# An antibody Fv against the arginine-rich face of RelE/StbE

An arginine projects from a loop near the C-terminus of the mRNA interferase RelE/StbE and meets a cluster of charged side chains on the starting antibody's heavy chain. More arginines and lysines lie on the target's neighbouring strands and helices. All structures and binding effects described here are computed estimates that only experiments could confirm.

Target sequence: MFQVDFTAAAETDLARPDKPIAQRVLKKLRWLAENFDLITPETLTGPWTNLLKLRVGDYRVLYSCDQDKQRIVVLFVRHRREVYK

Starting Fv: VH: EVQLVESGGGLVQPGGSLRLSCAASGFTFSNHEMNWVRQAPGKGLEWVGEIKSKSFDYTTHYAESVKGRFTISRDDSKNSLYLQMNSLKTEDTAVYYCARLLDTDDDGDDDDDYSGPWGQGTTVTVSS VL: DIVMTQTPLSLSVTPGQPASISCKSSQSVINKLEDNLLNWVLQKPGQSPQRLIYEATNRDSGVPDRFSGSGSGTDFTLKISRVEAEDVGVYYCMQYLELITFGQGTKLEIK

Predicted structure:
């Protein structure tokens, strides 16, 4: 089972939605950590090169993964319609 | 089981006002962005505006054609969406639908399913 | 505003034959996370609209698999592999990257 860590930015992002929505994101991350070896993650390009995308309703979790260390690092949690800086 | 029921339409003169209501049931209303969409007689669909959930501070956005004249609000304790229409014009004549327009059902969440069709709509006629 | 242009505006199809509807946007509807913020909506005669496809390619629950969406950026297509009588109505694409706008609609009829 992969360990999940969060950047400070990801923690800030998770504090913005209502608590039920944040819990949905955390539940999906637990599922991801338990099942990562069985899935093909969605990859990103451009400014997000080398990041992976997890879909949770209207939210996107941007993360990196080190399979050798079995570690997932969540970098951002963004709404699909949110303007990105 | 999801239902959206619009009411409050009627005949009004140009420059008049109306307030539309939408009663929601069968889903957790407070979690969802809500939208108004209208359809003029014999025409296509036109988005009117949106109001976001509490987690986005109930932020509203409007189509340019109604901005400054229409106000969207909601009451989560009553599962209700509202459209206040002021300074009505003949081109505002349409059937008005409330809709849960943008949500996805892609993660298997048991809380809500994406709904079937929108409500039946309520007719607003602006005529002298 | 992002303008959505559908072609054709009217389509008459023999039952059992395929149908294809094009939707073109005046600007890319891809967000910075590489999602295509485009949906397809059907309004059957005398009924309220209903969503068929979200994010360009994903069928909503209960939508038959003869419906498929494809495309990216500015060019999108809805296909019906075998048209049935229940498929008649007006099909709209809509974008939601910047506000929300609908295409003009494509009326599908059985011939």
């Amino acid at each position: 089972m992969f360990q999940v860590d969060f950047t400070a930015a990801a923690e800030t992002d998770l504090a913005r939605p209502d608590k039920p929505i944040a819990q949905r994101v955390l539940k999906k991350l637990r599922w991801l950590a338990e099942n990562f070896d069985l899935i093909t993650p969605e990859t990103l390009t451009g400014p997000w090169t080398n990041l992976l995308k997890l879909r949770v309703g209207d939210y996107r979790v941007l993360y990196s993964c080190d399979q050798d260390k079995q570690r997932i690092v969540v970098l951002f949690v963004r709404h699909r319609r949110e303007v990105y800086k | 089981e999801v239902q959206l029921v619009e009411s409050g339409g009627g005949l009004v003169q140009p420059g008049g006002s109306l307030r539309l209501s939408c009663a929601a049931s069968g889903f957790t209303f407070s979690n969802h962005e809500m939208n108004w969409v209208r359809q003029a007689p014999g025409k296509g669909l036109e988005w009117v505006g949106e109001i976001k959930s509490k987690s986005f501070d109930y932020t509203t956005h409007y189509a340019e054609s109604v901005k400054g004249r229409f106000t969207i609000s909601r009451d989560d304790s009553k599962n209700s969406l509202y459209l206040q229409m002021n300074s009505l014009k003949t081109e505002d004549t349409a059937v008005y639908y409330c809709a849960r327009l943008l949500d996805t059902d892609d993660d298997g969440d048991d809380d809500d399913d994406y709904s079937g069709p929108w409500g039946q709509g309520t007719t607003v006629t602006v005529s002298s | 505003d992002i303008v959505m242009t559908q072609t054709p505006l009217s389509l008459s199809v023999t039952p059992g034959q395929p149908a294809s509807i094009s939707c073109k946007s005046s600007q890319s509807v891809i967000n910075k996370l590489e999602d295509n913020l485009l949906n397809w909506v059907l309004q059957k005669p005398g009924q309220s609209p209903q969503r068929l496809i979200y994010e360009a390619t994903n069928r909503d629950s209960g939508v038959p698999d003869r419906f498929s969406g494809s495309g990216s950026g500015t060019d999108f297509t809805l296909k019906i592999s075998r048209v049935e009588a229940e498929d008649v109505g007006v099909y709209y694409c809509m974008q939601y990257l910047e506000l929300i706008t609908f295409g003009q609609g494509t009326k599908l009829e059985i011939k």

Binder residues carry H: for the heavy chain or L: for the light chain, and target residues have no prefix, so that loop arginine is Arg81. Numbering is sequential along each chain. Each trial is compared with the working design, the best variant up to that point.

## Trial 1

Is the effect of L:p.Asn31Gln/L:p.Ile100Trp on affinity enhancing, neutral or detrimental?

Result: Strongly detrimental, by prediction, and the starting design stays. In CDR-L1, L:Asn31 hydrogen-bonds to the Arg80 backbone, while L:Ile100 in CDR-L3 only grazes Arg81. The variant cannot be placed reliably on the target, so its contacts are unknown. The larger side chains may crowd this loop, but neither can be singled out.

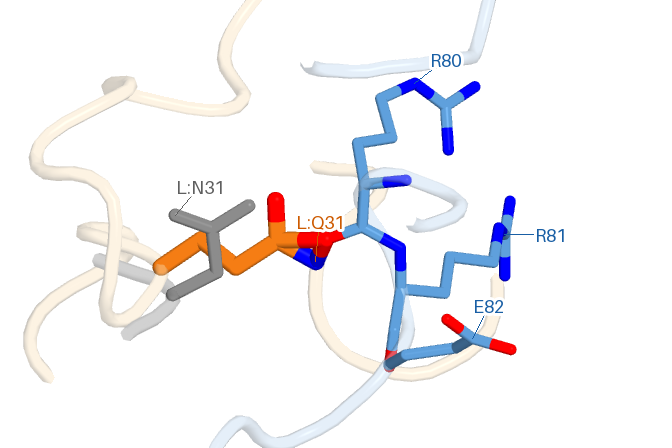
L:p.Asn31Gln beside Arg80, Arg81 and Glu82, with the old side chain gray, the new one orange and target residues blue. Each close-up shows one of several predicted models, with close polar atoms joined by dashes; the description keeps to bonds found in a majority of the models.

## Trial 2

Should H:p.Leu102Ala/L:p.Glu34Gly go into affinity maturation?

Result: No; the pair is predicted to undermine binding. In CDR-H3, H:Ala102 keeps the leucine's backbone hydrogen bond to Arg80 and its packing against Arg81. In CDR-L1, L:Glu34 rests against Leu44 and Thr45 and hydrogen-bonds to the threonine's side chain and backbone, whereas glycine merely brushes Lys53. That loss is the likelier cause.

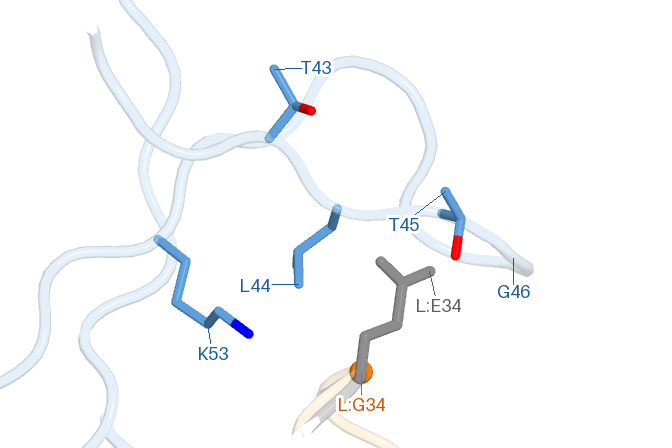
L:p.Glu34Gly with Leu44, Thr45 and Lys53.

## Trial 3

Does the H:p.Leu102Ala/H:p.Thr104Ser/L:p.Glu34Gly variant retain less affinity than the working design?

Result: Yes, it is predicted to retain less, and is set aside. H:Ala102 again preserves its contacts, and H:Ser104 trades the threonine's hydrogen bond to the Gly57 backbone for one from its own backbone to Asp58. L:Gly34 again gives up the hold on Leu44 and Thr45, a plausible shared cause, and L:Asp35 stops packing against Arg60.

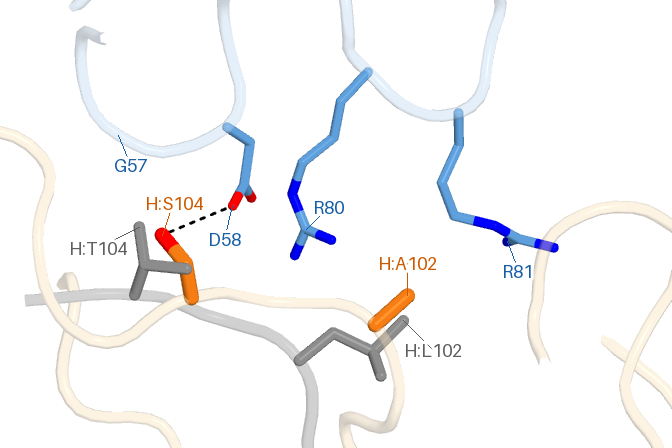
H:p.Leu102Ala/H:p.Thr104Ser with Gly57, Asp58, Arg80 and Arg81.

## Trial 4

If the binder carried H:p.Lys52Arg, would binding get stronger?

Result: Yes, modelled binding strengthens, and the mutation enters the working design. Both residues at this CDR-H2 position put a positive charge near Arg81, and L:Tyr96 loses its packing and backbone hydrogen bond with that arginine. Arginine spreads its charge more widely than lysine, but the contacts do not explain the gain.

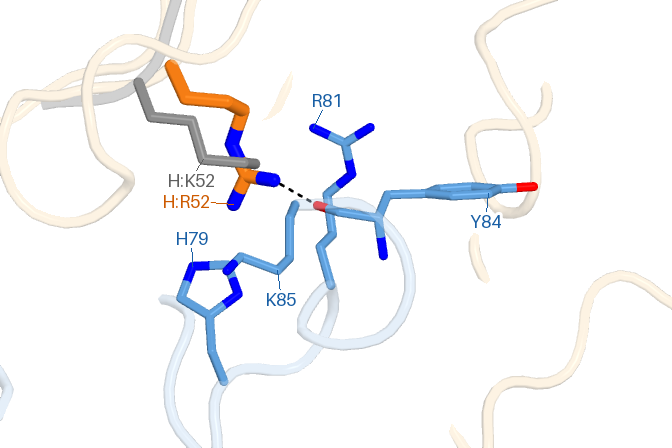
H:p.Lys52Arg with His79, Arg81 and Tyr84.

## Trial 5

Would H:p.Asp103His help or hurt the interaction?

Result: Neither, really, by prediction, so H:Asp103 stays. This CDR-H3 aspartate sits near the similarly charged Asp58. Histidine removes that pairing but only skims Asp58 and Arg80, while L:Tyr96 regains its backbone hydrogen bond to Arg81. The repulsion apparently costs little.

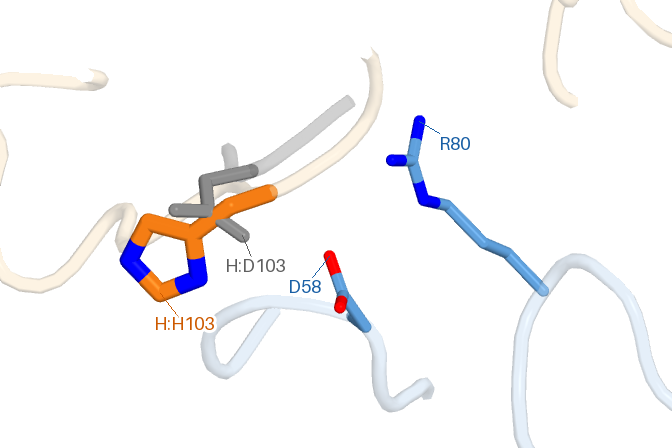
H:p.Asp103His with Asp58 and Arg80.

## Trial 6

Is H:p.Asp106Gly/L:p.Asn31Phe likely to make the binder stickier?

Result: No, it is expected to be far less sticky, and is not kept. In CDR-H3, H:Asp106 forms a salt bridge with Arg24 and a hydrogen bond to the Gly57 backbone; L:Asn31 bonds to the Arg80 backbone. No dependable complex emerges for the variant. Removing the carboxylate, loosening the loop with glycine or forcing a ring against Arg80 could each contribute.

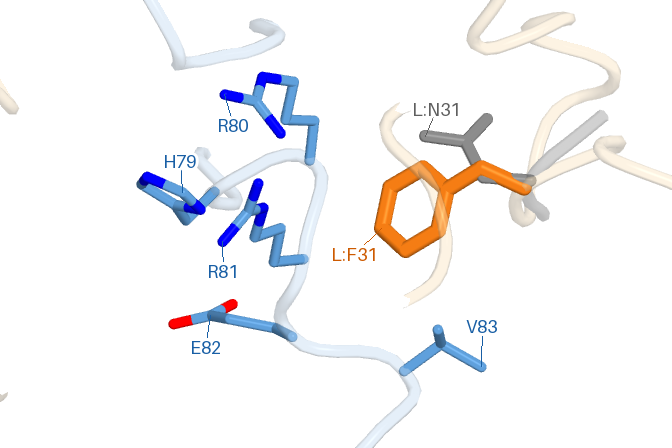
L:p.Asn31Phe beside the target loop from His79 to Val83.

## Trial 7

Is H:p.Leu102Glu enhancing, neutral or detrimental for affinity?

Result: Neutral in the computation, and the leucine stays. The glutamate leaves Arg80 and Arg81 to lie against Asp58 despite their like charges, and the binder shifts. H:Glu33 gains a salt bridge with Arg80 but also nears Asp58, and H:Arg52 settles against Arg81. H:Thr104 and H:Asp106 lose their hydrogen bonds to Gly57, so gains and losses may cancel.

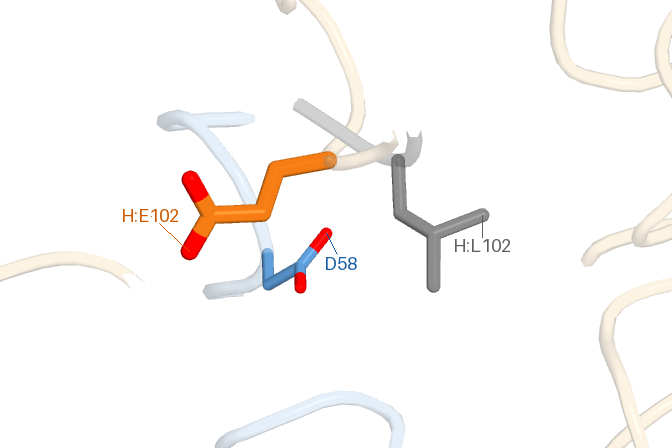
H:p.Leu102Glu beside Asp58, with the old binder overlaid on the new pose.

## Trial 8

Does L:p.Tyr96Ala belong in an affinity-maturation round?

Result: No; it weakens predicted binding. This CDR-L3 tyrosine lies against Arg80 and hydrogen-bonds to it, while alanine makes only glancing contact with Arg81. A polar aromatic side chain suits arginine's flat, charged group, and a methyl group probably cannot replace it.

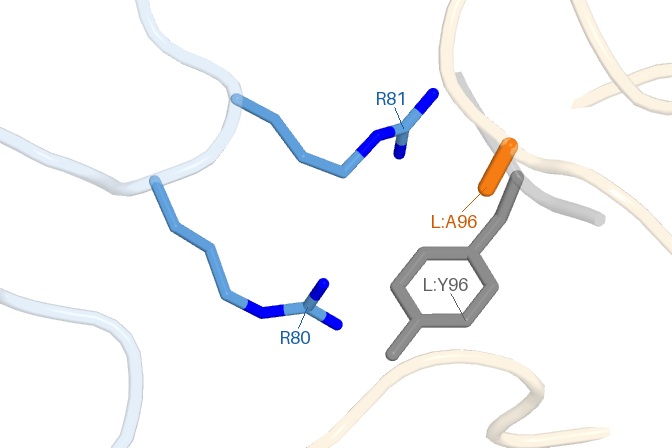
L:p.Tyr96Ala with Arg80 and Arg81.

## Trial 9

Does the H:p.Asp110Gly variant retain less affinity than the working design?

Result: No, its computed affinity is about the same, and the working design stands. This CDR-H3 aspartate scarcely reaches Arg24, and glycine has no lasting target contact. An acid this peripheral seems to add little, even against a basic surface.

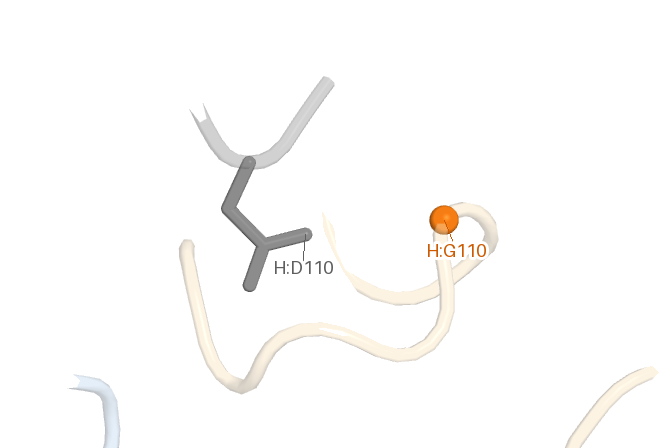
H:p.Asp110Gly, with the old binder overlaid on the new pose and no target residue near enough to draw.

## Trial 10

If the binder carried H:p.Asp106Tyr/L:p.Glu55Trp, would it bind more strongly?

Result: No, predicted binding weakens sharply, and both acids stay. H:Asp106 engages Arg24 and Gly57, while L:Glu55 in CDR-L2 forms salt bridges with Arg55, Arg60 and Arg80. The variant has no trustworthy placement. Bulky, uncharged rings cannot reproduce those charge pairs, though each mutation's share of the damage is unknown.

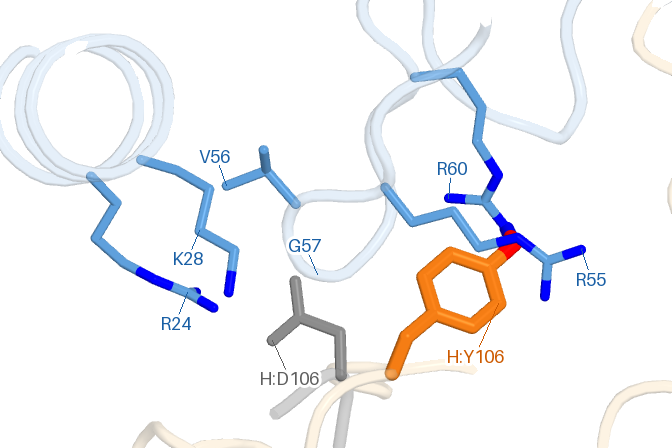
H:p.Asp106Tyr with Arg24, Lys28, Arg55 and Gly57.

## Trial 11

Would L:p.Glu98Tyr help or hurt the interaction?

Result: Neither, as modelled, so it is left out. This CDR-L3 position makes no persistent target contact with either side chain, which probably explains its tolerance. Nearby, L:Tyr96 recovers its backbone hydrogen bond to Arg81 without evident benefit.

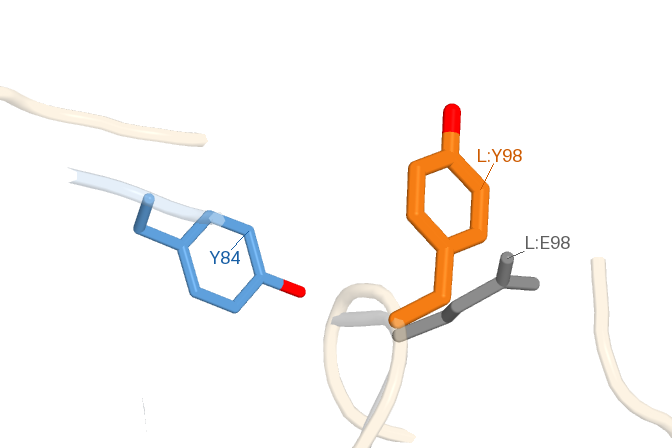
L:p.Glu98Tyr with Tyr84.

## Trial 12

Is H:p.Thr104Ser/H:p.Asp105Pro likely to make the binder stickier?

Result: Yes, it is predicted to be stickier, and both mutations join the working design. H:Ser104 keeps the hydrogen bond to the Gly57 backbone but drops the threonine's contacts with Asp58 and Arg80. H:Pro105 lightly touches Arg55 and Gly57, where the aspartate had no regular partner.

Further along CDR-H3, H:Asp106 now packs against Lys28, and H:Asp107 gains a backbone hydrogen bond to Lys28 and rests on Leu54, although L:Tyr96 loses its packing with Arg80. Proline restricts the backbone and may favor a better-fitting loop, but neither mutation is tested alone.

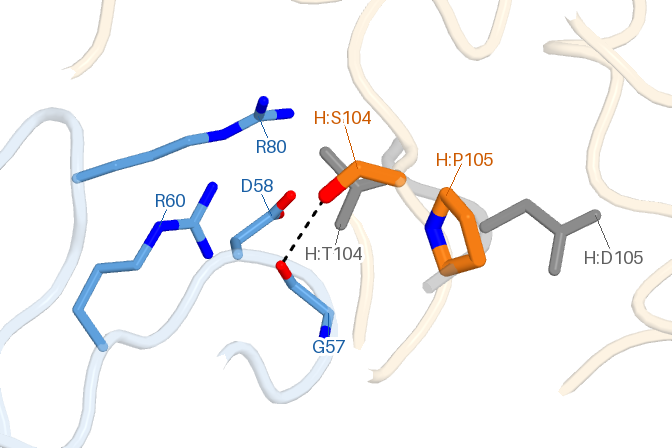
H:p.Thr104Ser/H:p.Asp105Pro with Gly57, Asp58, Arg60 and Arg80.

## Trial 13

Is the effect of H:p.Ser30Asp/H:p.Ser55Thr/H:p.Asp109Glu enhancing, neutral or detrimental?

Result: Neutral for predicted affinity, and none is adopted. Neither H:Ser30 nor its replacement in CDR-H1 engages the target. In CDR-H2, H:Thr55 exchanges the serine's hydrogen bond to the Asp18 backbone for faint contacts in that area. H:Glu109 keeps the salt bridge with Lys28 and adds packing, while H:Asp107 gains a salt bridge with Arg55. These changes may offset one another.

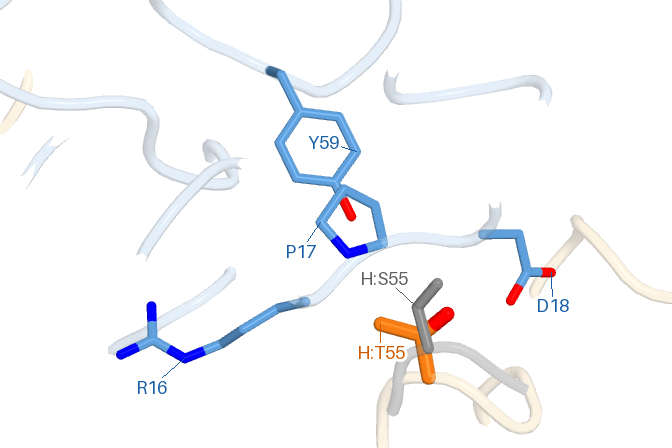
H:p.Ser55Thr with Arg16, Pro17, Asp18 and Tyr59.

## Trial 14

Should H:p.Asn31Ser/H:p.Leu102Pro/L:p.Asn31Asp go into affinity maturation?

Result: Yes; the set boosts predicted binding and is carried forward. In CDR-H1, H:Ser31 keeps the packing against Ile21 and adds a hydrogen bond to Asp18. H:Pro102 rests on Asp58 in place of Arg80 and Arg81. L:Asp31 loses the bond to the Arg80 backbone and has no stable contact, though its charge may suit the basic surroundings.

Elsewhere, H:Thr28 meets Pro20 and H:Arg52 forms a salt bridge with Glu82. Against that, H:Glu33 approaches Asp58, and the links from H:Ser104 to Gly57, L:Lys32 to Trp48 and L:Leu33 to Arg78 disappear. The gain cannot be assigned to any single mutation.

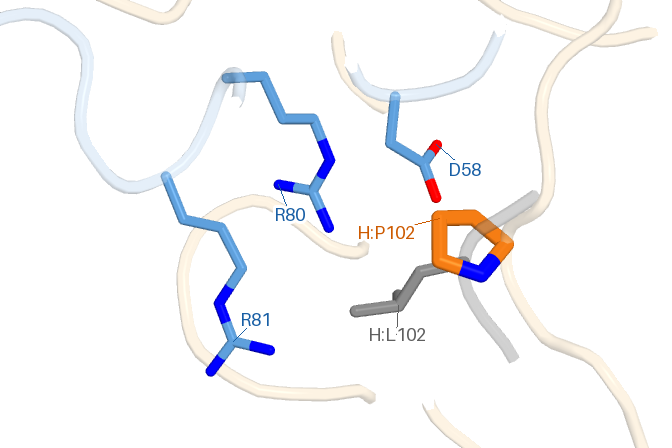
H:p.Leu102Pro with Asp58, Arg80 and Arg81.

## Trial 15

Does the H:p.Ser55Ile/H:p.Asp107Ile/L:p.Glu34Gln variant retain less affinity than the working design?

Result: Yes, its computed affinity is lower, and it is dropped. H:Ile55 packs against Pro17, which serine only brushes. H:Ile107 keeps the backbone bonds to Lys28 and Arg55 and adds Trp31 to its Leu54 packing, but forfeits the Arg55 salt bridge. L:Gln34 still bonds to the Thr45 side chain but releases its backbone and Leu44, and L:Asp35 loses its salt bridge with Arg55. The lost polar contacts plausibly outweigh the added packing.

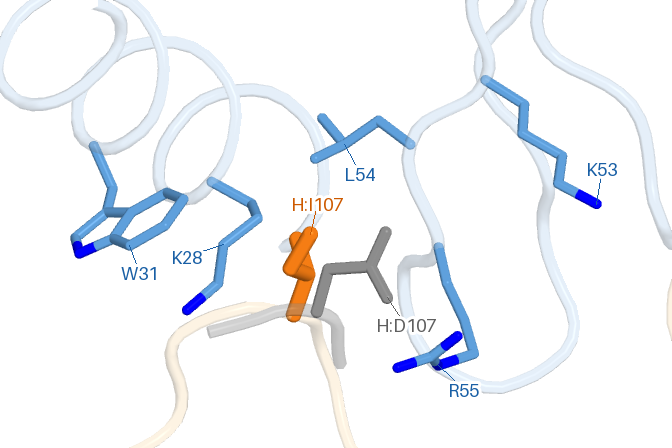
H:p.Asp107Ile with Lys28, Trp31, Leu54 and Arg55.

## Trial 16

If the binder carried H:p.Asp107Met/L:p.Glu55Tyr, would binding get stronger?

Result: No, it is expected to stay about the same, so the working design is unchanged. Like isoleucine, H:Met107 keeps the backbone bonds and lies against Trp31 and Leu54, shedding both the Arg55 salt bridge and the like-charge pairing with Glu42. L:Tyr55 still packs against Arg55 and replaces the glutamate's salt bridges with a hydrogen bond to Arg60. New contacts may compensate for lost charge, which hints that the previous trial's loss arises at least partly outside H:Ile107.

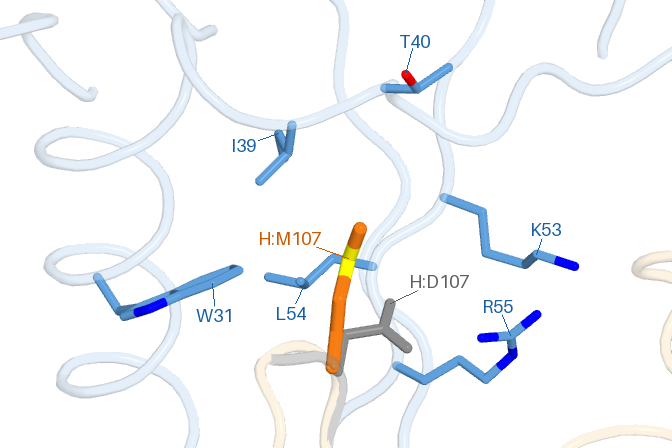
H:p.Asp107Met with Trp31, Ile39, Leu54 and Arg55.

## Trial 17

Would H:p.Thr28Tyr help or hurt the interaction?

Result: Neither, according to the prediction, and threonine stays. Both side chains at this CDR-H1 position rest on Pro20, so the larger ring finds no new partner. Elsewhere, L:Glu55 loses its packing against Arg55.

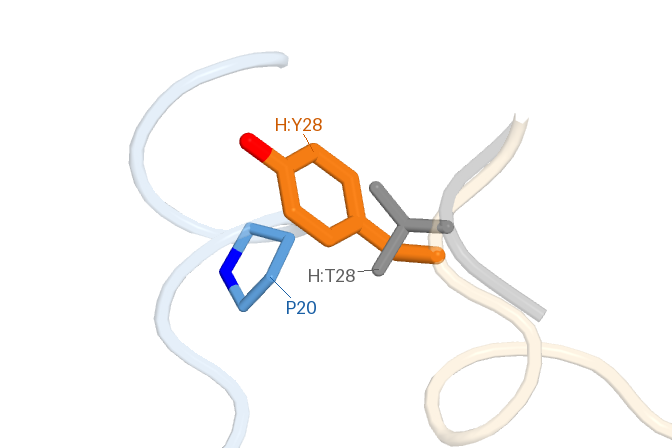
H:p.Thr28Tyr with Pro20.

## Which design comes out ahead?

The working design from trial 14 is the best overall, with a confidently modelled interface and far better predicted binding than the start. It carries H:p.Asn31Ser/H:p.Lys52Arg/H:p.Leu102Pro/H:p.Thr104Ser/H:p.Asp105Pro/L:p.Asn31Asp.

Final Fv: VH: EVQLVESGGGLVQPGGSLRLSCAASGFTFSSHEMNWVRQAPGKGLEWVGEIRSKSFDYTTHYAESVKGRFTISRDDSKNSLYLQMNSLKTEDTAVYYCARLPDSPDDGDDDDDYSGPWGQGTTVTVSS VL: DIVMTQTPLSLSVTPGQPASISCKSSQSVIDKLEDNLLNWVLQKPGQSPQRLIYEATNRDSGVPDRFSGSGSGTDFTLKISRVEAEDVGVYYCMQYLELITFGQGTKLEIK

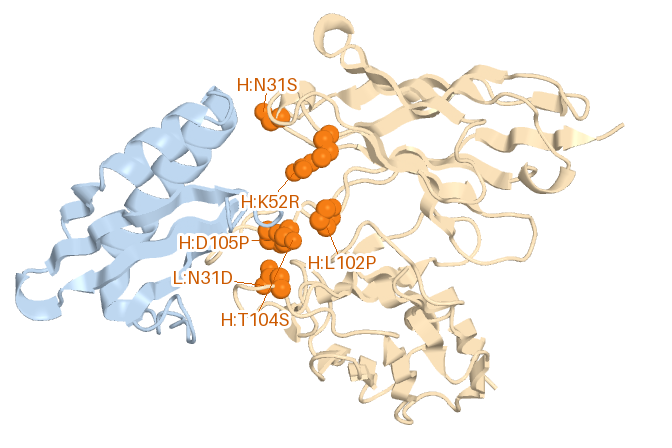
The whole final complex, with the target pale blue, the binder pale orange and side chains that differ from the start as orange spheres.

## What does this target want from a binder?

The predictions favor carboxylates placed directly against the basic residues: H:Glu33 at Arg80 and Arg81, H:Glu50 at Arg81, H:Asp106 at Arg24, and L:Asp35 and L:Glu55 at Arg55 and Arg60. They also favor L:Glu34 hydrogen-bonding to Thr45 and the aromatic L:Tyr96 against Arg80. H:Phe56 against His79 and L:Leu33 against Trp48, Leu62 and Val83 supply nonpolar packing, although neither is varied.

H:Arg52 is preferred over lysine and ends up paired with Glu82. Prolines in CDR-H3 and the small, polar H:Ser31 near Asp18 are favored within their combinations. H:Asp107 holds Lys28 and Arg55 through its backbone, and methionine is tolerated there alongside L:Tyr55.

The predictions argue against stripping the side chain from L:Tyr96. On the evidence of combined mutations, they also discourage replacing L:Glu34 or H:Asp106 and putting a larger residue in place of L:Asp31. Peripheral acids such as H:Asp110 and L:Glu98 can change with little expected effect.